# Substitutions in an antibody Fv against bacterial FabZ

An arginine on a loop of FabZ, the 3-hydroxyacyl-[acyl-carrier-protein] dehydratase of bacterial fatty acid synthesis, lay between the two chains of the starting antibody Fv. All structures and binding outcomes described here were predicted computationally, not measured.

Target sequence: MTEETASTPPASPPPAGGRRELDISAIRKAIPHRYPFLLVDKVEILEEDKKAVGTKCVTVNEPFFAGHFPEHPIMPGVLVVEAMAQTAAAMLLSKDSPAHKNKLAYFMGINEAKFRAPVLPGTVLKLHVEVLRLGRVGKFRGEAFVEGKLVAEAEMTFALVEPRENA

Starting design: VH: EVQLLESGGGLVQPGGSLRLSCAASGFTLSRYVIDWVRQAPGKGLEWVSGIWDSGDYTVYADSVKGRFTISRDNSKNTLYLQMNSLRAEDTAVYYCTRFVFDGDELEFVWGQGTTVTVSS VL: DIQMTQSPSSLSASVGDRVTITCQASQDIYYYINWYQQKPGKAPKLLIYDRDSLQTGVPSRFSGSGSGTDFTFTISSLQPEDIATYYCQQEPSLRLTFGGGTKVEIK

In silico complex, binder last:
Amino acid sequence: MTEETASTPPASPPPAGGRRELDISAIRKAIPHRYPFLLVDKVEILEEDKKAVGTKCVTVNEPFFAGHFPEHPIMPGVLVVEAMAQTAAAMLLSKDSPAHKNKLAYFMGINEAKFRAPVLPGTVLKLHVEVLRLGRVGKFRGEAFVEGKLVAEAEMTFALVEPRENA
Amino acid sequence: EVQLLESGGGLVQPGGSLRLSCAASGFTLSRYVIDWVRQAPGKGLEWVSGIWDSGDYTVYADSVKGRFTISRDNSKNTLYLQMNSLRAEDTAVYYCTRFVFDGDELEFVWGQGTTVTVSS
Amino acid sequence: DIQMTQSPSSLSASVGDRVTITCQASQDIYYYINWYQQKPGKAPKLLIYDRDSLQTGVPSRFSGSGSGTDFTFTISSLQPEDIATYYCQQEPSLRLTFGGGTKVEIK
């Protein structure tokens, strides 16, 4: 696994023939999240089922700033973790393969979450995710950056499940 | 110590019903993924059904869908498999097994099995 | 469902021989394959998970290899107590599936 030190930005290599980018339309098709809980604007898939980078433009108009905090706007750390999870889910669920087609990501746990710096309005959040295990229970690592500086990290466990029919 | 004990097998006529039980000890059954797997005489292993920890998500093999229902009773720490419209091909030893992935270790803990025989 | 094609269906070998069993998955399962040993009248026993991780208490003569769709299980030096039927099992799907089994006997 790649281990990065603080303040070292991950390099984005030039696009290769096999790399994909998901715009918001593709993200909405891949995952069910919607405003105000859809927290990723685009996703670049660096390596299918392995690595992706999500982008979230963090603006003062985000609804969570009304309550967190009225006099001191800071994006809640748990929502940065959520944005990393949405990035991973968008990558995994956008692939047209029998293993992932028509699945939902069932979020099962968060391990070793660390919040290194506040995320303020007016920033671009880069959400790096790497799949560590893609078995019956999967695991991924997430690292979030602002201007190349690590602001949050966590490991998360999940399962890809079949959707239930509407009751 | 973690244990699973299946019961409720027996001889039944085609079209009949049985309810299998899987009693858990040493752990809280509703916190884990539990599966039913069967093995016909002289044959290989066939997965039948699974239930996730919440009990809200259940999944069935196509060969049993609509006839079998997996469920649990948390007060008895016991899983059930209700088998209806039984057929000769349902004749098998039925195992319950607990799936765990924790700390980068994977585990399947198996019970000893209970035998179901469907014959006229 | 992910189909697991296991071969051979049976084999005979002498004590001390290297035994090799293969499984092919109908789609990419990366390396999320498990291997079980089953003796007559007993429940299956997990030997190897995630291709090459030995379960606690499993002798080092058992090993696994492969990736993607093609996998191999090896007993480096067959012992009399290894007479059993062996099964592969794919893990990534919620709907678990098993290979057809390989019955291993001593010549």
């Amino acid at each position: 696994m790649t281990e990065e030190t603080a303040s070292t930005p991950p390099a984005s290599p030039p696009p290769a023939g096999g790399r994909r980018e998901l715009d918001i339309s593709a993200i909405r098709k891949a995952i069910p999240h919607r405003y105000p809980f859809l927290l990723v604007d685009k996703v670049e898939i660096l390596e299918e089922d392995k690595k992706a980078v999500g982008t979230k433009c963090v603006t003062v108009n985000e609804p969570f700033f009304a309550g967190h905090f009225p006099e001191h706007p800071i994006m809640p750390g748990v929502l940065v973790v959520e944005a990393m999870a949405q990035t991973a889910a968008a990558m995994l669920l956008s692939k047209d393969s029998p293993a992932h087609k028509n699945k939902l990501a069932y979020f099962m746990g968060i391990n070793e979450a660390k919040f290194r710096a506040p995320v303020l309005p007016g920033t671009v959040l880069k959400l790096h995710v790497e799949v560590l295990r893609l078995g019956r229970v999967g695991k991924f690592r997430g690292e979030a950056f602002v201007e190349g500086k690590l602001v949050a990290e966590a490991e998360m466990t999940f399962a890809l499940v079949e959707p239930r029919e509407n009751a | 110590e973690v244990q699973l004990l299946e019961s409720g097998g027996g001889l039944v006529q085609p079209g009949g019903s049985l309810r299998l039980s899987c009693a858990a000890s040493g752990f809280t059954l509703s916190r884990y993924v539990i599966d039913w797997v069967r093995q016909a005489p002289g044959k290989g292993l066939e997965w039948v059904s699974g239930i996730w920890d919440s009990g809200d998500y259940t999944v069935y093999a196509d060969s049993v869908k609509g006839r079998f229902t997996i469920s649990r009773d948390n007060s008895k720490n016991t899983l059930y498999l209700q088998m209806n419209s039984l057929r000769a091909e349902d004749t098998a030893v039925y195992y319950c097994t607990r799936f765990v992935f924790d700390g980068d270790e994977l585990e399947f803990v198996w019970g000893q099995g209970t035998t179901v025989t469907v014959s006229s | 469902d992910i189909q697991m094609t296991q071969s051979p269906s049976s084999l005979s070998a002498s004590v001390g021989d290297r035994v090799t069993i293969t499984c092919q998955a109908s789609q990419d399962i990366y390396y999320y394959i498990n291997w079980y040993q089953q003796k007559p009248g007993k429940a299956p026993k997990l030997l190897i998970y995630d291709r090459d991780s030995l379960q606690t208490g499993v002798p080092s003569r058992f090993s696994g290899s492969g990736s993607g769709t093609d996998f191999t299980f090896t007993i480096s030096s067959l012992q009399p107590e290894d007479i059993a039927t062996y099964y592969c099992q794919q893990e990534p799907s919620l709907r678990l599936t098993f290979g057809g089994g390989t019955k291993v006997e001593i010549k």

Numbering runs sequentially along each chain, and residues without a chain label belong to the target. The arginine, R136, met heavy-chain D35, W52 and F99 and light-chain E91, L94 and L96. Nearby R133 and K139 formed salt bridges with the binder, while L134, V137 and V161 offered nonpolar surface.

1. Heavy-chain D53R replaced a CDR-H2 aspartate that grazed Y106. Applied to this binder, it yielded predicted binding equivalent to the running best, the starting design. The arginine hydrogen-bonded to the M108 backbone without evident benefit and was not kept.

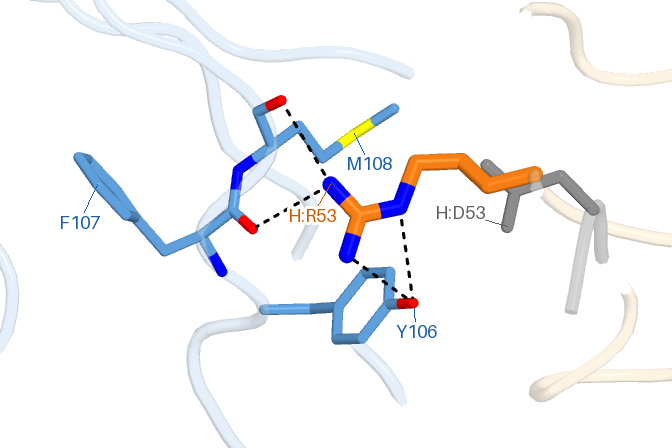
Heavy-chain D53R near Y106 and M108, with the old side chain gray, the new one orange and target residues blue. These views use one predicted model apiece and draw its polar contacts as dashes; the discussion ignores those that don't recur across predictions.

2. This candidate combined heavy-chain V33T+F99Y with light-chain Y32N+E91M. Heavy-chain V33 had brushed R136, and heavy-chain F99 had rested against R136 and V137. Light-chain Y32 had covered R133 through G135, while light-chain E91 had paired with R133 and hydrogen-bonded to the R136 backbone. Predicted binding was severely impaired, and no reliable pose emerged. Losing the glutamate's charge was a plausible cause, though not an isolated one.

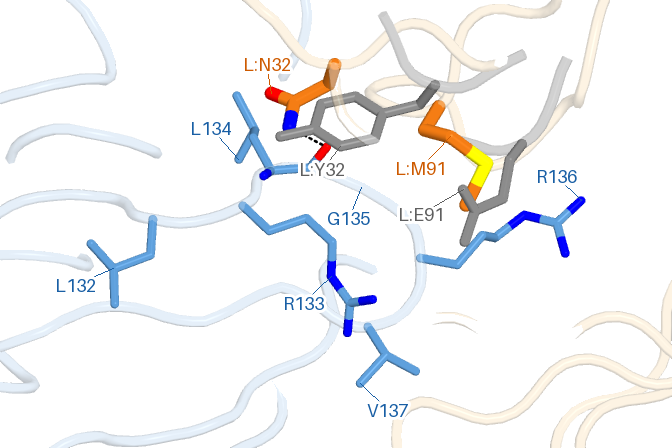
Light-chain Y32N+E91M beside target residues L132 through V137.

3. Heavy-chain W52L+D53P+Y57F+F101Y altered residues that had touched, respectively, R136; Y106, faintly; V161, E162 and R164; and R133 and V137. The set was expected to leave binding about as it was, and was not kept. The leucine and phenylalanine met Y106 and the proline met M108, perhaps offsetting the lost tryptophan packing and E162 backbone hydrogen bond.

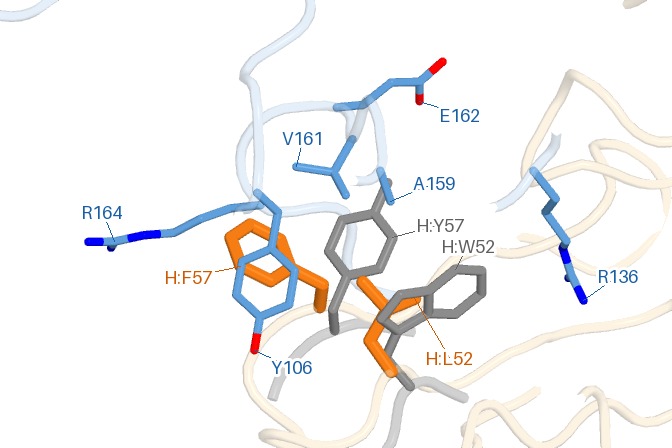
Heavy-chain W52L+Y57F among Y106, R136, V161 and E162.

4. Heavy-chain D35Q+F99Y and light-chain L94W+L96W changed four neighbors of R136, including its salt-bridging aspartate. With these in place, the modelled binder fell far short of the running best and had no dependable pose. Charge loss, crowding by the tryptophans, or both may have been responsible.

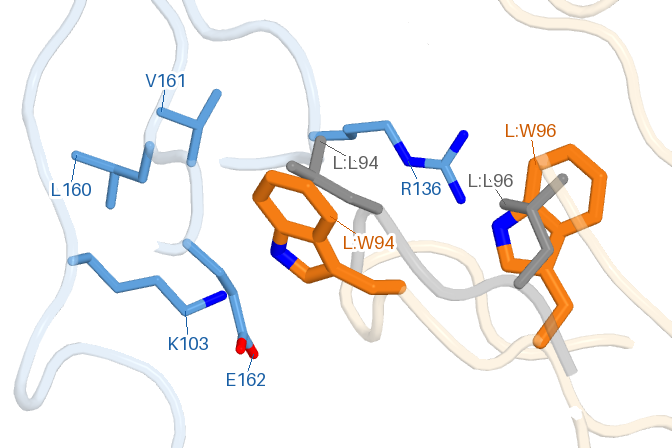
Light-chain L94W+L96W near R136, L160 and V161.

5. Light-chain Y32Q replaced the CDR-L1 tyrosine that lay across R133, L134 and G135 and hydrogen-bonded to the L134 backbone. It yielded a looser predicted binder. Glutamine held only L134, and light-chain Y30 lost its hydrogen bond to target D49, suggesting that nothing in this background compensated for the missing ring.

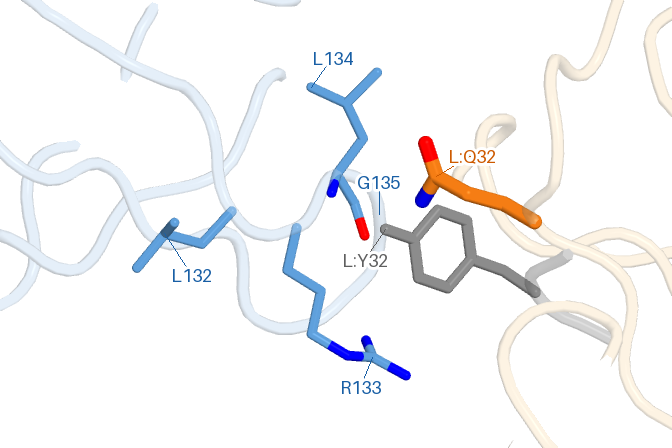
Light-chain Y32Q beside R133, L134 and G135.

6. Heavy-chain F101T removed a CDR-H3 ring seated against R133 and V137. Computed binding was impaired. Threonine scarcely reached V137, and the salt bridge from heavy-chain D104 to K139 disappeared, so the ring probably both filled space and positioned its loop.

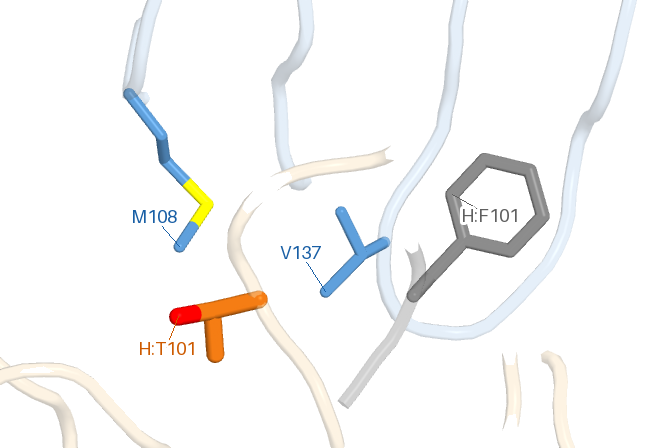
Heavy-chain F101T near M108 and V137, with the old binder overlaid on the new pose.

7. Heavy-chain W52L+F99Y came with light-chain P92S+L94Q. All four original residues had touched R136, the proline only faintly, and the CDR-L3 leucine had also met V161. The set was expected to improve binding and became the running best. The glutamine hydrogen-bonded to R136 and to the R136 and L160 backbones while still lying against V161. The tyrosine retained the earlier packing, and the new leucine and serine made little or no contact. The added hydrogen bonds were a likely explanation, but no substitution was tested alone.

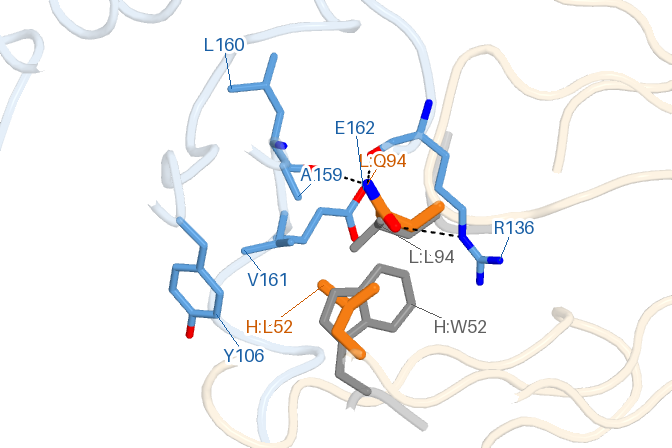
Light-chain L94Q and heavy-chain W52L around R136, A159, L160 and V161.

8. Heavy-chain Y57F took the hydroxyl from a CDR-H2 tyrosine that contacted Y106, V161 and E162 and hydrogen-bonded to the E162 backbone. The modelled binder appeared to match the running best, which stayed unchanged. Phenylalanine still met Y106 and V161, suggesting that the hydrogen bond was dispensable.

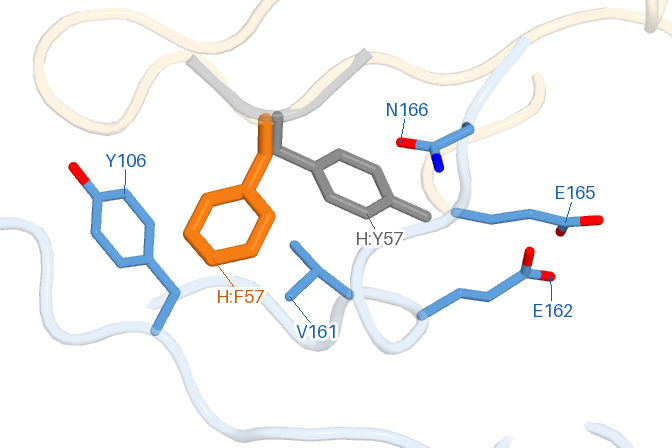
Heavy-chain Y57F beside Y106, V161 and E162.

9. Light-chain R95P replaced a CDR-L3 arginine paired with E162. It yielded a binder predicted to hold the target more loosely. The salt bridge vanished, the pose shifted, and contacts from heavy-chain F101 to V137 and light-chain Y32 to R133 were lost, although others formed. Both the missing charge and proline's backbone constraint could have contributed.

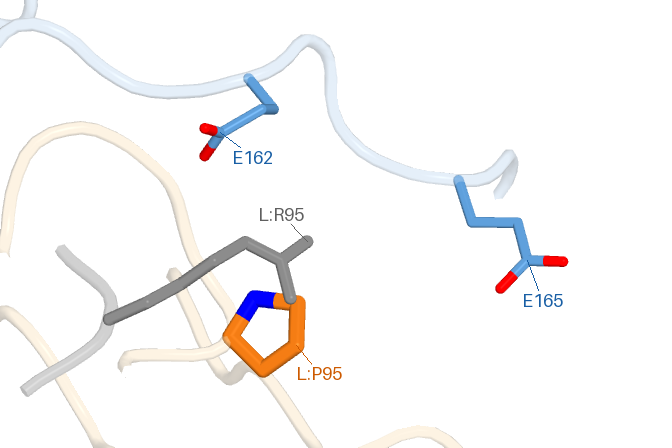
Light-chain R95P near E162 and E165.

10. Heavy-chain V33S+S54N changed marginal contacts, while light-chain D50E+E91K changed both acidic partners of R133. Predicted binding was greatly impaired, with no trustworthy pose. Lysine beside R133 and R136 would plausibly be repelled, although the other substitutions could have shared the blame.

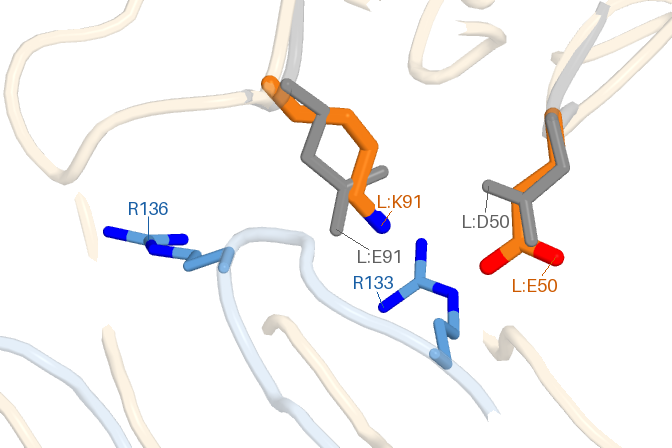
Light-chain D50E+E91K near R133 and R136, overlaid on the earlier design's pose.

11. Heavy-chain S54A replaced a CDR-H2 serine that skimmed Y106 and M108. It was expected to leave binding essentially as it was. Alanine settled against Y106, apparently too small a gain to matter, and was not carried forward.

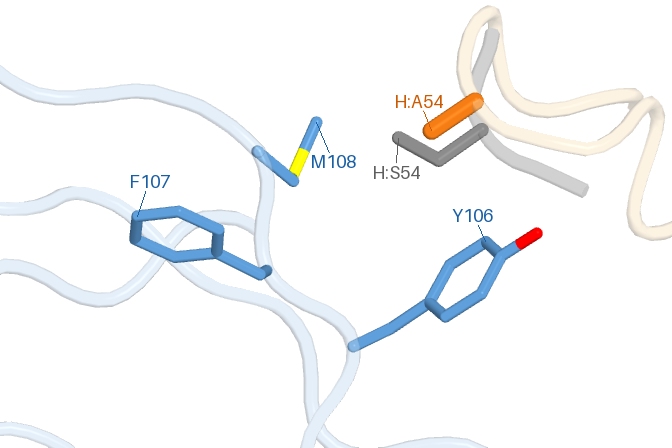
Heavy-chain S54A beside Y106 and M108.

12. Heavy-chain G50A+Y57F+V59A accompanied light-chain D50G. The original glycine had grazed R136, the tyrosine had met Y106, V161 and E162, the valine had lacked stable contact, and the CDR-L2 aspartate had paired with R133. The modelled binder underperformed the running best. Neither alanine added contact, and heavy-chain Y57F alone had been neutral, making the lost salt bridge the leading suspect.

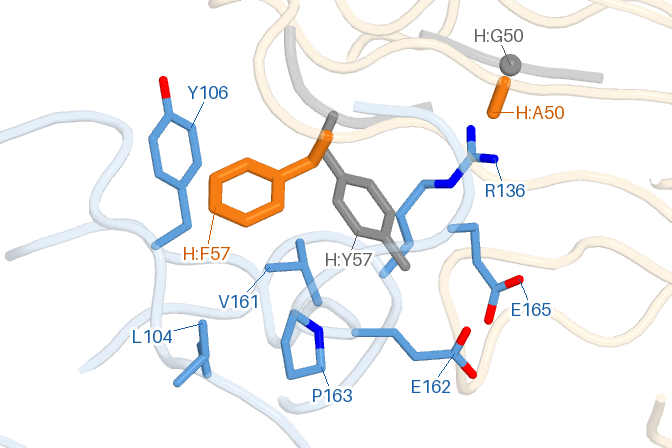
Heavy-chain G50A+Y57F near Y106, R136 and V161.

13. Heavy-chain D35E+D53Y and light-chain Y32S+D50I altered, in order, the R136 salt bridge, a faint M108 contact, the cover over R133 through G135, and an R133 salt bridge. Together they yielded a looser predicted binder. Glutamate kept the R136 pairing and tyrosine reached M108, but serine retained only the L134 backbone bond and isoleucine met R133 without a countercharge. Poorer complementarity around R133 may have outweighed the gains.

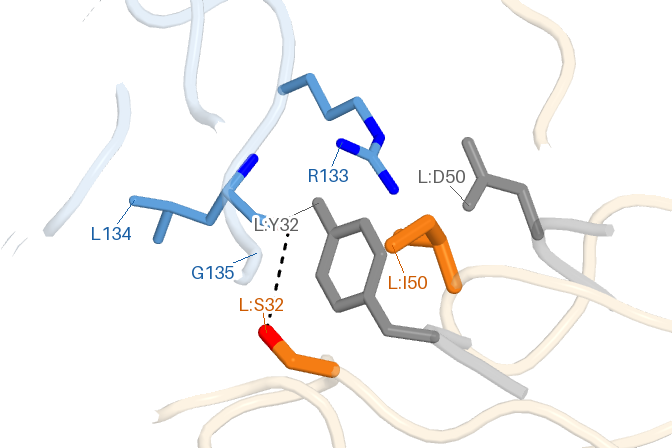
Light-chain Y32S+D50I beside R133, L134 and G135.

14. Heavy-chain S54N+Y57F changed two residues near Y106, and light-chain D50E+L96E changed an R133 partner and a leucine against R136. Computed binding was impaired. Both glutamates formed salt bridges, while heavy-chain F101 lost V137. The contacts did not clearly explain the result, though burying a carboxylate may have cost more than its pairing returned.

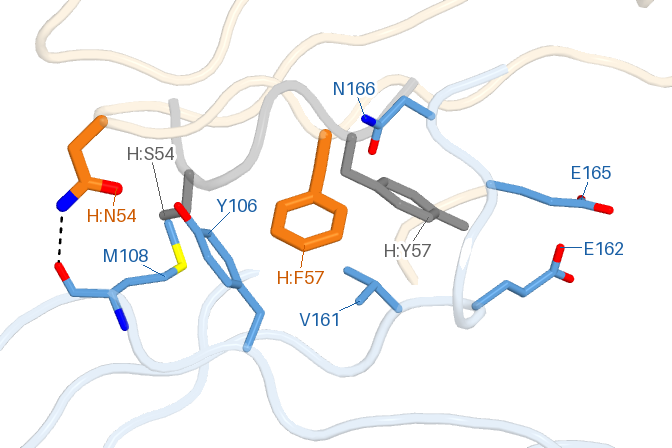
Heavy-chain S54N+Y57F near Y106, M108 and V161.

15. Heavy-chain T58S+V59H changed residues without lasting target contact, while light-chain D50V+L96Y replaced the aspartate at R133 and the leucine at R136. The set was expected to weaken binding sharply, and gave no credible pose. Lost charge and added bulk beside R136 were possible causes.

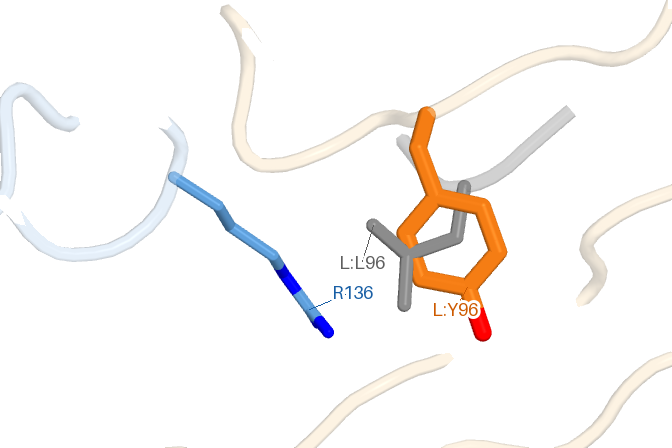
Light-chain L96Y beside R136.

16. Heavy-chain Y57N replaced the ring lying against Y106, V161 and E162 with a small amide. With it in place, the modelled binder appeared to underperform the running best. Asparagine only brushed Y106, and contacts elsewhere rearranged. Since phenylalanine had been tolerated, ring packing seemed to be this position's main contribution.

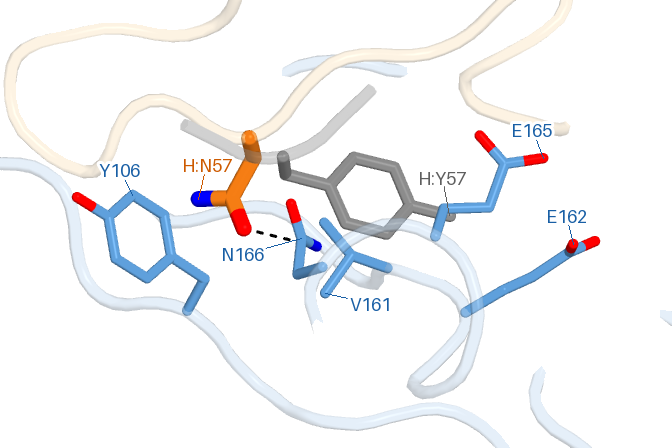
Heavy-chain Y57N beside Y106, V161 and E162.

17. Light-chain Y32Q, now made on candidate 7, again replaced the tyrosine that covered R133 through G135 and bonded to the L134 backbone. It yielded a tighter predicted binder and became the running best. Glutamine lay against L134 and G135, light-chain Y31 took over the backbone bond, heavy-chain Y99 hydrogen-bonded to R133, and heavy-chain V33 closed against R136. Candidate 5 had lacked the hydroxyl of heavy-chain Y99, which may explain the opposite outcome.

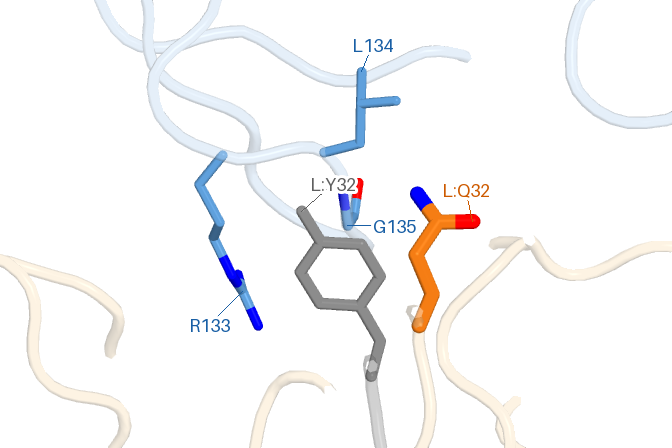
Light-chain Y32Q with R133, L134 and G135.

Candidate 17 was the best overall, carrying heavy-chain W52L+F99Y and light-chain Y32Q+P92S+L94Q. It was predicted to bind better than the starting design, with moderate confidence in its modelled interface.

Final design: VH: EVQLLESGGGLVQPGGSLRLSCAASGFTLSRYVIDWVRQAPGKGLEWVSGILDSGDYTVYADSVKGRFTISRDNSKNTLYLQMNSLRAEDTAVYYCTRYVFDGDELEFVWGQGTTVTVSS VL: DIQMTQSPSSLSASVGDRVTITCQASQDIYYQINWYQQKPGKAPKLLIYDRDSLQTGVPSRFSGSGSGTDFTFTISSLQPEDIATYYCQQESSQRLTFGGGTKVEIK

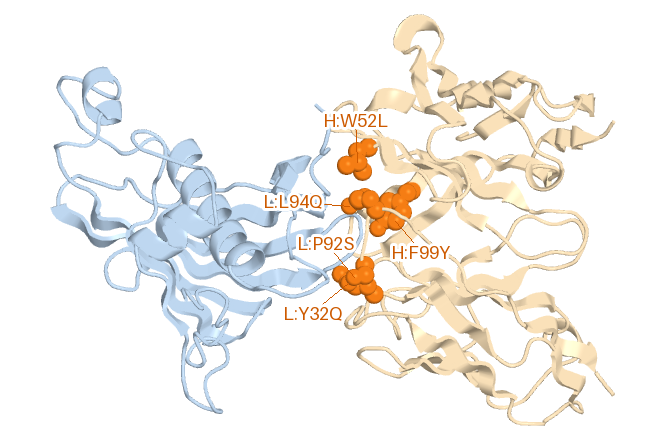
The final complex, with the target pale blue, the binder pale orange and side chains that differ from the start as orange spheres.

The predictions favored a binder that enclosed R136 with an acid at heavy-chain 35, tyrosine at heavy-chain 99, a hydrogen-bonding glutamine at light-chain 94 and leucine at light-chain 96, while light-chain D50 and E91 paired with R133. Those preferences came from combined substitutions. Single substitutions supported aromatic rings at heavy-chain 57 and 101, and arginine over proline at light-chain 95, opposite E162. Glutamine at light-chain 32 was favored only in the later background, where neighbors took up the contacts to R133 and the L134 backbone.

Extra contacts from heavy-chain 53 and 54 brought no clear predicted gain. The predictions disfavored trading the heavy-chain 57 and 101 rings for small polar residues, and went against combinations that removed the acids facing either arginine or put bulk or charge at light-chain 96.